# Editing a minibinder against a ZrgA family zinc uptake protein

A surface of β-strands that mixes hydrocarbon side chains with amides and charges poses a chemical problem: a binder must cover the nonpolar parts without leaving polar groups buried and unpaired. Here a 68-residue minibinder meets such a surface on a ZrgA family zinc uptake protein from Alteromonadaceae. All structures, and every reported gain, loss or tie, are computed rather than measured.

Target sequence: MFRRGLLMAFLCLSCQAVVAQKHVHGDGQLLIAQDQQQWQFQFILPAADLLGFEYVPESAEQKEKLKSIVSKIENVEEMIRLPRYCTLVSMSHSLFNLNPQSLESTHSHANKHAITAHVEQGHLREHLDIKITYIFKCKNTPDSAVATVMEWASSLHVLNAQWITNEQQGAVKLKSSSAVIRFGQ

Starting binder: MDEELKKAIEIAEKFPEENGEDFEDYKTEIFYFPSSKSFVFFLMHNKNNPILRIKKGGIIIPFTLFLN

Predicted starting complex, target first:
């Protein structure tokens, strides 16, 4: 009779643990979806951990850093490695919103309040996220992937990887010393 | 908008409410697969929580939380 009461208490504790989840500096997300031969990898990374800043770059050093990071993410091997039977079909990223030329073009006809609000929002947002999406076509089903971003993004302490494939679903928390995602586990 | 996509969005919007939670505490990421016309939904509470997969022409089992 008392064992049912213990189960209810454990369920309540589990709910409290879920509510206690919080955002931590250095935490990124990797979402992996597969249907048939198409695989989609989406990184959701804090801009501070990827760039070292969360605003429109102002200094020459920050502009060079942005260019360097854009170059890295446009080379898919710097972010994710799959078996050779997987080929990249397309990629996209949200770093466009940090490009000074894009921002300047947007504001050429905009009022000053829009510019101020954008800067204020950037300063008020502690964790501006950068989204990067890679789409692959795989002739065979890979058993694993390597999140090579963990090998160079030293400020990215944890990458929370989640996957939903045709056969399996799962999650793993990757740390700087472990970059392998095994879909079967 | 595809009718199956509308249904999938409605399910994803109701999921937090059916579990006594606020939908605004969730982020949704949607992946579209043109070849099969299917969708994969990641419905995440504070970036770490529940996943719902919906495929056009089929039913996909809801994903159980197991990140801690």
């Amino acid at each position: 009779m008392f064992r049912r009461g213990l189960l209810m208490a454990f369920l309540c504790l589990s709910c409290q643990a879920v509510v206690a989840q919080k955002h931590v500096h250095g935490d990124g997300q990797l979402l992996i979806a597969q249907d048939q031969q198409q695989w989609q990898f989406q990184f959701i990374l804090p801009a501070a951990d990827l760039l070292g800043f969360e605003y429109v770059p102002e200094s020459a050093e920050q502009k060079e850093k942005l260019k360097s990071i854009v170059s890295k993410i446009e080379n898919v091997e710097e972010m994710i490695r799959l078996p050779r039977y997987c080929t990249l079909v397309s990629m996209s990223h949200s770093l466009f919103n940090l490009n000074p030329q894009s921002l300047e073009s947007t504001h050429s006809h905009a009022n000053k309040h829009a510019i101020t609000a954008h800067v204020e929002q950037g300063h008020l947002r502690e964790h501006l996220d950068i989204k990067i999406t890679y789409i692959f076509k795989c002739k065979n089903t890979p058993d694993s992937a390597v999140a090579t971003v963990m090998e160079w993004a030293s400020s990215l302490h944890v990458l929370n990887a989640q996957w939903i494939t045709n056969e399996q679903q799962g999650a793993v928390k990757l740390k700087s010393s472990s970059a392998v995602i095994r879909f079967g586990q | 908008m595809d009718e199956e996509l509308k249904k999938a969005i409605e399910i994803a919007e109701k999921f937090p409410e059916e579990n006594g939670e606020d939908f605004e505490d969730y982020k949704t990421e949607i992946f579209y697969f043109p070849s099969s016309k299917s969708f994969v939904f990641f419905l995440m509470h504070n970036k770490n929580n529940p996943i719902l997969r919906i495929k056009k022409g089929g039913i996909i089992i809801p994903f159980t939380l197991f990140l801690n």

Each round edits the parent sequence, the best design so far. Target residues are labelled as such; all others belong to the binder.

## Round 1

With K47→N, N48→E and F66→Y, predicted affinity holds. Positions 47 and 48 make no steady target contact before or after. In strand 4, F66 rests on target G170, a contact that tyrosine loses as the pose shifts, so it appears dispensable. The parent sequence is kept.

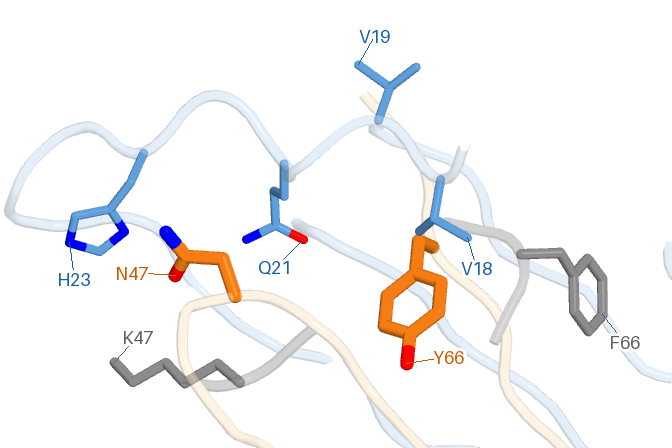
K47→N and F66→Y with target V18, V19, Q21 and H23, showing old side chains in gray, new ones in orange and target residues in blue. These views use one predicted model apiece and draw its polar contacts as dashes; the text goes by what most predictions agree on, which may be fewer bonds.

## Round 2

Relative to the parent sequence, S38→D, R53→Q and L67→W seem to leave complex formation unaffected in the model. D38 replaces a hydrogen bond to target D35 with a like charge nearby. In strand 3, Q53 gives up arginine's salt bridge to the same aspartate but hydrogen-bonds to target Q162, Q169 and the W163 backbone. W67 adds contact with target K173. Gains and losses may cancel in the shifted pose, and no edit is retained.

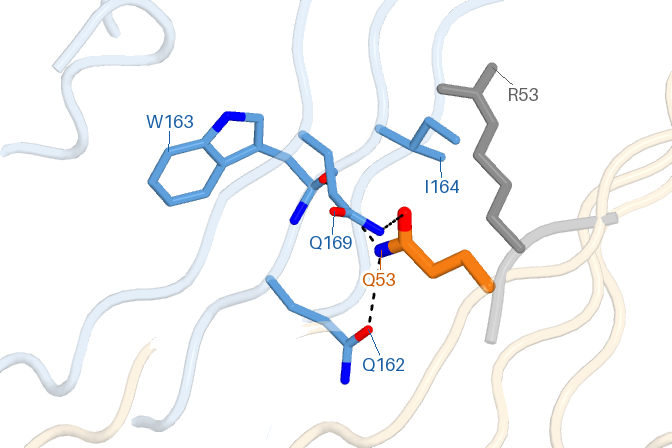
R53→Q with target Q162, W163, I164 and Q169.

## Round 3

The variant with E29→L, N46→S, R53→Y and F66→R is predicted to bind worse than the parent sequence and is discarded. In strand 1, E29 lies against target L31 and I44 and pairs with target K131. Leucine cannot form that salt bridge, nor can tyrosine replace the one from R53 to target D35. Either loss could matter, but the variant has no reliable modelled arrangement to inspect.

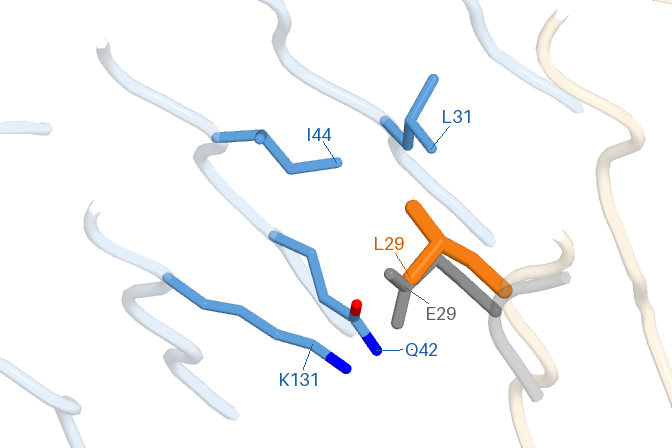
E29→L with target L31, Q42, I44 and K131.

## Round 4

As a result of P62→V, predicted affinity increases. P62, in strand 4, only grazes target Q169, and valine makes no steady contact. The pose shifts and loses contacts, including the hydrogen bond from S38 to target D35, so contacts do not explain the gain. Valine may simply suit a strand better, since proline lacks a backbone NH. This variant becomes the parent sequence.

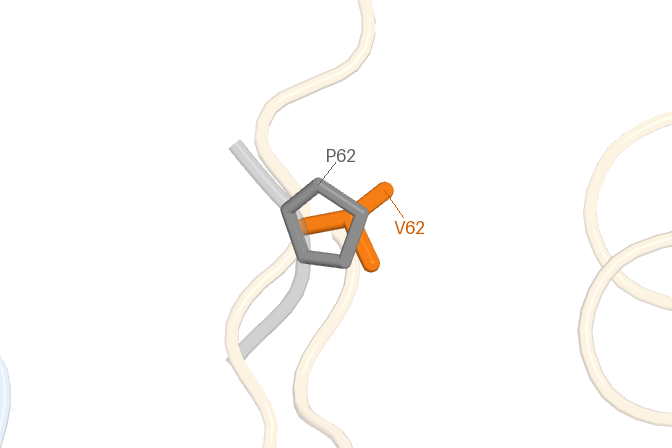
P62→V, with no target residue close enough to draw.

## Round 5

S36→H seems to disfavor complex formation in the model. The loop serine hydrogen-bonds to target D35. Histidine keeps that bond, adds another to target Q36 and presses against both residues, while K27 regains a salt bridge to target D129. These extra contacts do not account for the decline, though the larger ring may force a less favorable pose. Serine stays.

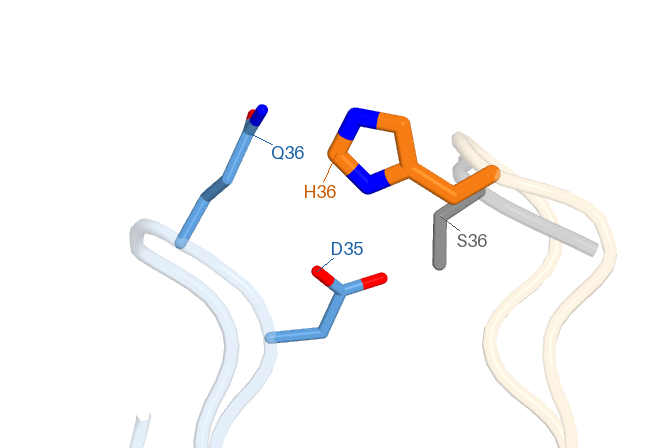
S36→H with target D35 and Q36.

## Round 6

Next to the parent sequence, the variant with E29→S, F31→Y, N49→S and R53→S is predicted to bind far worse. F31 normally covers target L31, A33, Q40 and Q42, where an added hydroxyl might be costly to bury. The serines also remove the charge facing target K131 and shorten side chains that reach target Q162 and the Q34 backbone. The model cannot place this variant with confidence, and it is dropped.

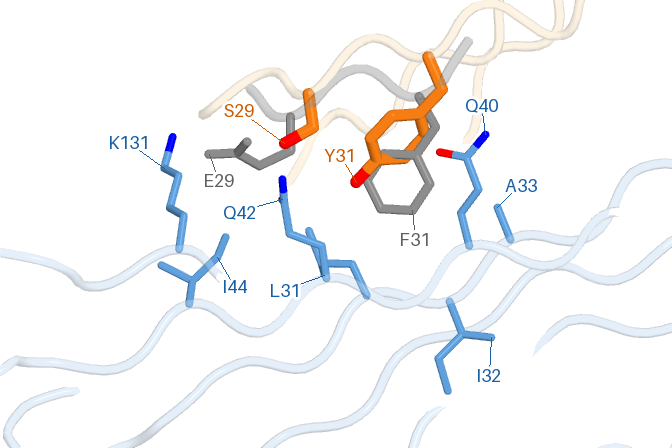
F31→Y and E29→S with target L31, I32, A33, Q40, Q42, I44 and K131.

## Round 7

After E29→A, F33→Y and P34→A, predicted affinity decreases sharply. In the parent sequence, F33 spreads across target A33, Q34, D35, Q38 and Q40, while P34 merely brushes target Q38. Tyrosine may crowd this patch, but alanine at 29 also removes a salt bridge, and no dependable pose separates the effects. The edits are discarded.

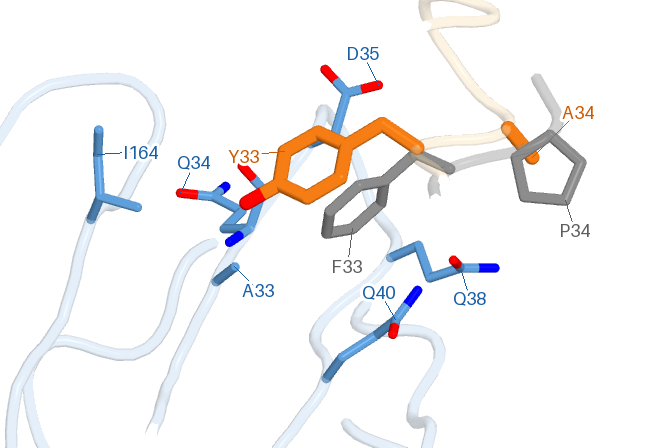
F33→Y and P34→A with target A33, Q34, D35, Q38, Q40 and I164.

## Round 8

Together, E29→H, F33→T and S36→H seem to strongly disfavor modelled complex formation, and none is kept. Histidine offers target K131 no negative charge, threonine is too small to cover the patch beneath F33, and H36 is already unfavorable alone. All may contribute, though the variant's placement is uncertain.

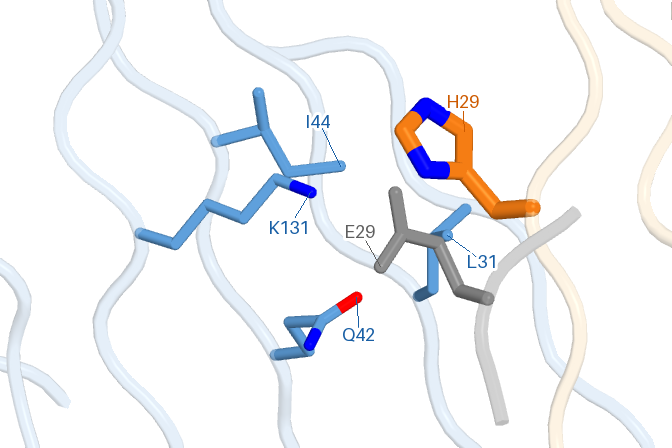
E29→H with target L31, Q42, I44 and K131.

## Round 9

The variant with F31→M, S36→T, F42→Q and L65→I is expected to bind far worse than the parent sequence, which stays. F31 and F42, on strands 1 and 2, both cover target L31 and A33, whereas L65 scarcely reaches the target. Trading the rings for a flexible chain and a polar amide plausibly weakens this nonpolar cluster, but no trustworthy pose emerges to confirm it.

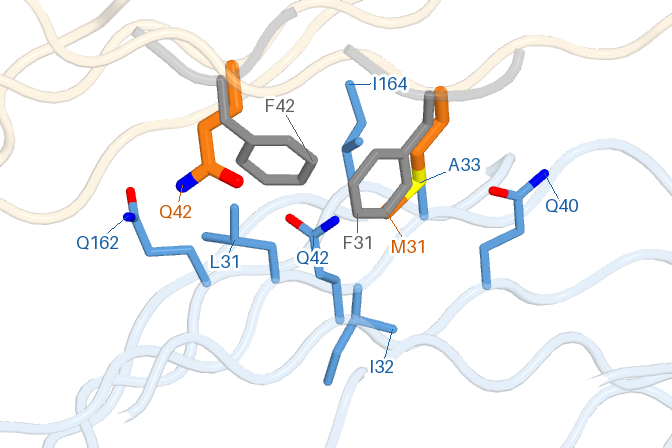
F31→M and F42→Q with target L31, I32, A33, Q40, Q42, Q162 and I164.

## Round 10

With F31→M, S36→R, F42→L and N68→L, predicted affinity falls steeply, and the variant is set aside without a settled pose. Positions 31 and 42 stay hydrophobic this time, which suggests that ring shape matters over target L31 and A33. However, arginine also brings bulk beside target D35, so the rings cannot be singled out.

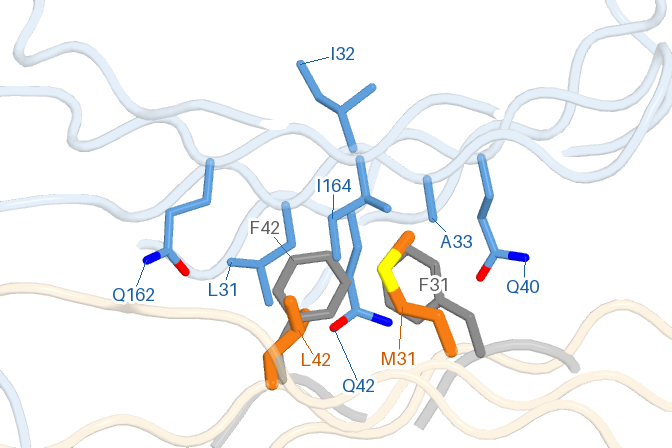
F31→M and F42→L with target L31, I32, A33, Q40, Q42, Q162 and I164.

## Round 11

The edits S38→T, V40→I, I51→V and L67→F seem to leave modelled complex formation unaffected. As the pose shifts, position 40 moves from target A33 to I164, and position 51 from target I164 to Q169. Positions 38 and 67 remain marginal. With I40 and F42 now covering target I164, the aliphatic swaps may compensate for each other. The parent sequence stands.

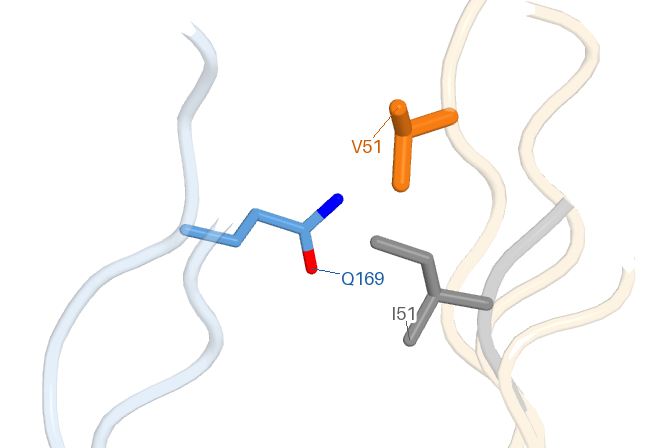
I51→V with target Q169.

## Round 12

Next to the parent sequence, the variant with D2→E, K27→D, N46→P and I61→L is predicted to bind better. K27 only skims target D129, whereas D27 forms a salt bridge with target K22 in the shifted pose. In strand 4, L61 reaches target I164, which isoleucine does not steadily touch. E2 and P46 make no lasting contact. The new charge pair and nonpolar packing are both plausible causes, and all four edits carry forward.

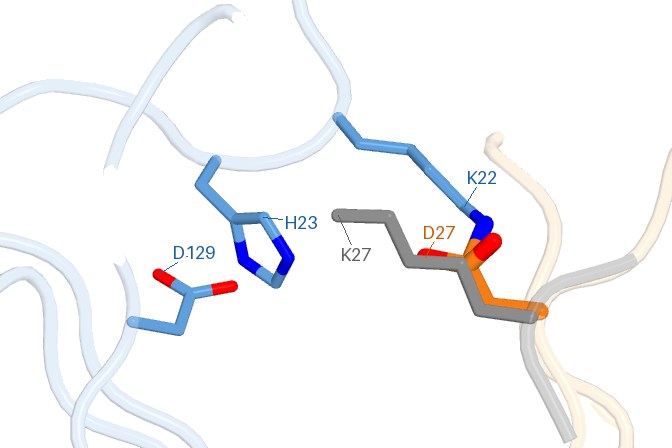
K27→D with target K22, H23 and D129.

## Round 13

As a result of D27→S, F33→Y, I51→V and R53→I, predicted affinity decreases greatly. Serine cannot form the salt bridge to target K22, and the isoleucine side chain cannot hydrogen-bond to the target Q34 backbone. Tyrosine at 33 again accompanies a large loss, now with E29 intact, which adds to the suspicion against it. With no credible pose, the cause remains open, and the edits are dropped.

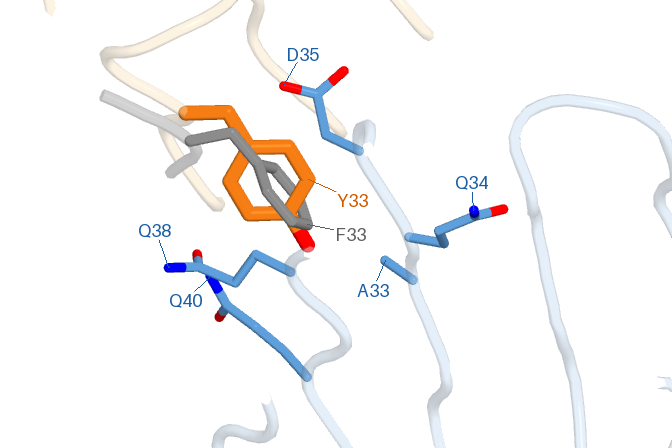
F33→Y with target A33, Q34, D35, Q38 and Q40.

## Round 14

T64→S seems to leave complex formation unaffected in the model. Neither side chain at this strand 4 position steadily touches the target. The pose shifts, adding hydrogen bonds from N49 to target Q162 and from R53 to the target T165 backbone, without evident benefit. Threonine stays.

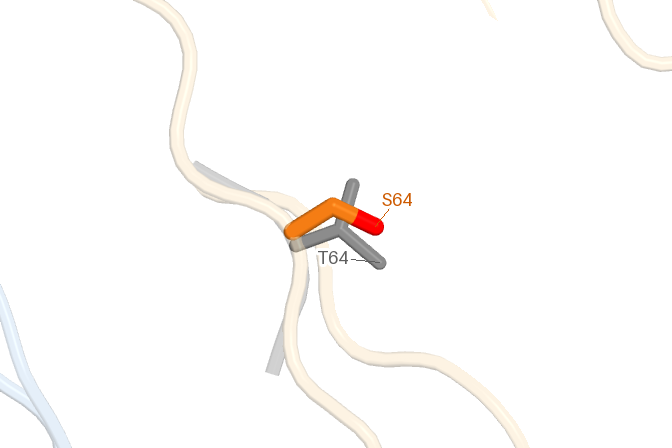
T64→S, with no target residue close enough to draw.

## Round 15

The variant with E29→Q, F33→W and V62→I is predicted to bind far worse than the parent sequence and is not kept. Glutamine preserves glutamate's shape but not its charge opposite target K131, and tryptophan may be too large for the patch around target Q38 and Q40. V62 is peripheral. These remain inferences, since the model finds no convincing arrangement.

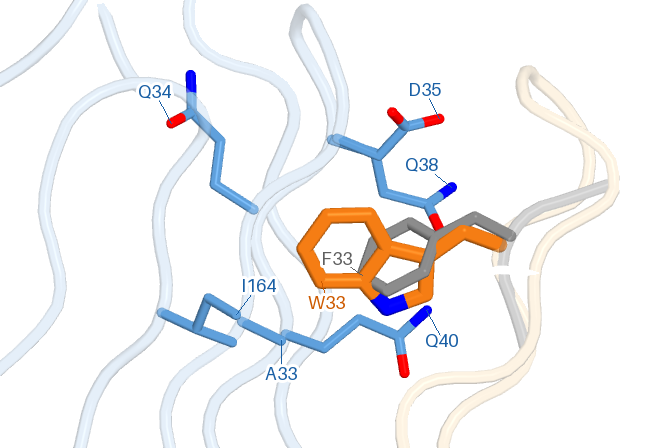
F33→W with target A33, Q34, D35, Q38, Q40 and I164.

## Round 16

With D22→S, Y32→F and M44→L, predicted affinity increases. Loop position 22 makes no steady target contact either way. F32 preserves the backbone hydrogen bond to target Q40, which needs no side-chain hydroxyl, and L44 covers target L31 as methionine does. N49 replaces F42 against target Q162. Such modest contact changes do not explain the gain or identify its source. All three edits carry forward.

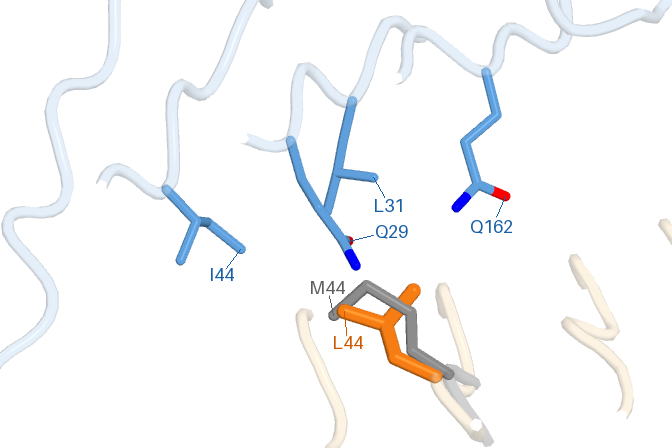
M44→L with target Q29, L31, I44 and Q162.

## The final design

The best design combines D2→E, D22→S, K27→D, Y32→F, M44→L, N46→P, I61→L and P62→V. It has a confidently modelled interface and is predicted to bind far better than the starting binder.

Final binder: MEEELKKAIEIAEKFPEENGESFEDYDTEIFFFPSSKSFVFFLLHPKNNPILRIKKGGIILVFTLFLN

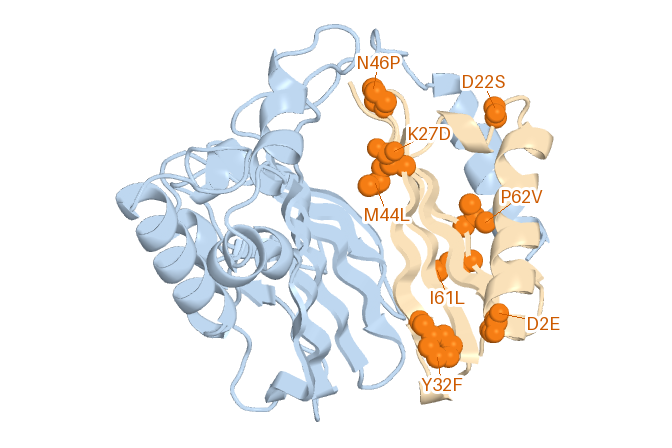
The final complex, with the target in pale blue, the binder in pale orange and side chains that differ from the start as orange spheres.

## What this target wants

The predictions favor nonpolar cover over target L31, A33 and I164. Phenylalanines at 31, 33 and 42 form the center, with aliphatic residues at 40, 44, 51 and 61 around them and F63 and L65 reaching toward target Q169 to A171. Glutamate at 29 pairs with target K131, a small serine at 36 bonds to target D35, and the backbone at 32 bonds to target Q40. Position 53 appears to suit a long hydrogen-bond donor, arginine or glutamine. D27 is less certain, since its salt bridge is not a steady feature of the final model.

The predictions argue against proline at strand position 62 and histidine at 36, each compared through a single edit. They also discourage removing the charge at 29 or replacing the central phenylalanines: every such variant fares worse, although always alongside other edits. The modelled gains come with that center left intact and its surroundings adjusted.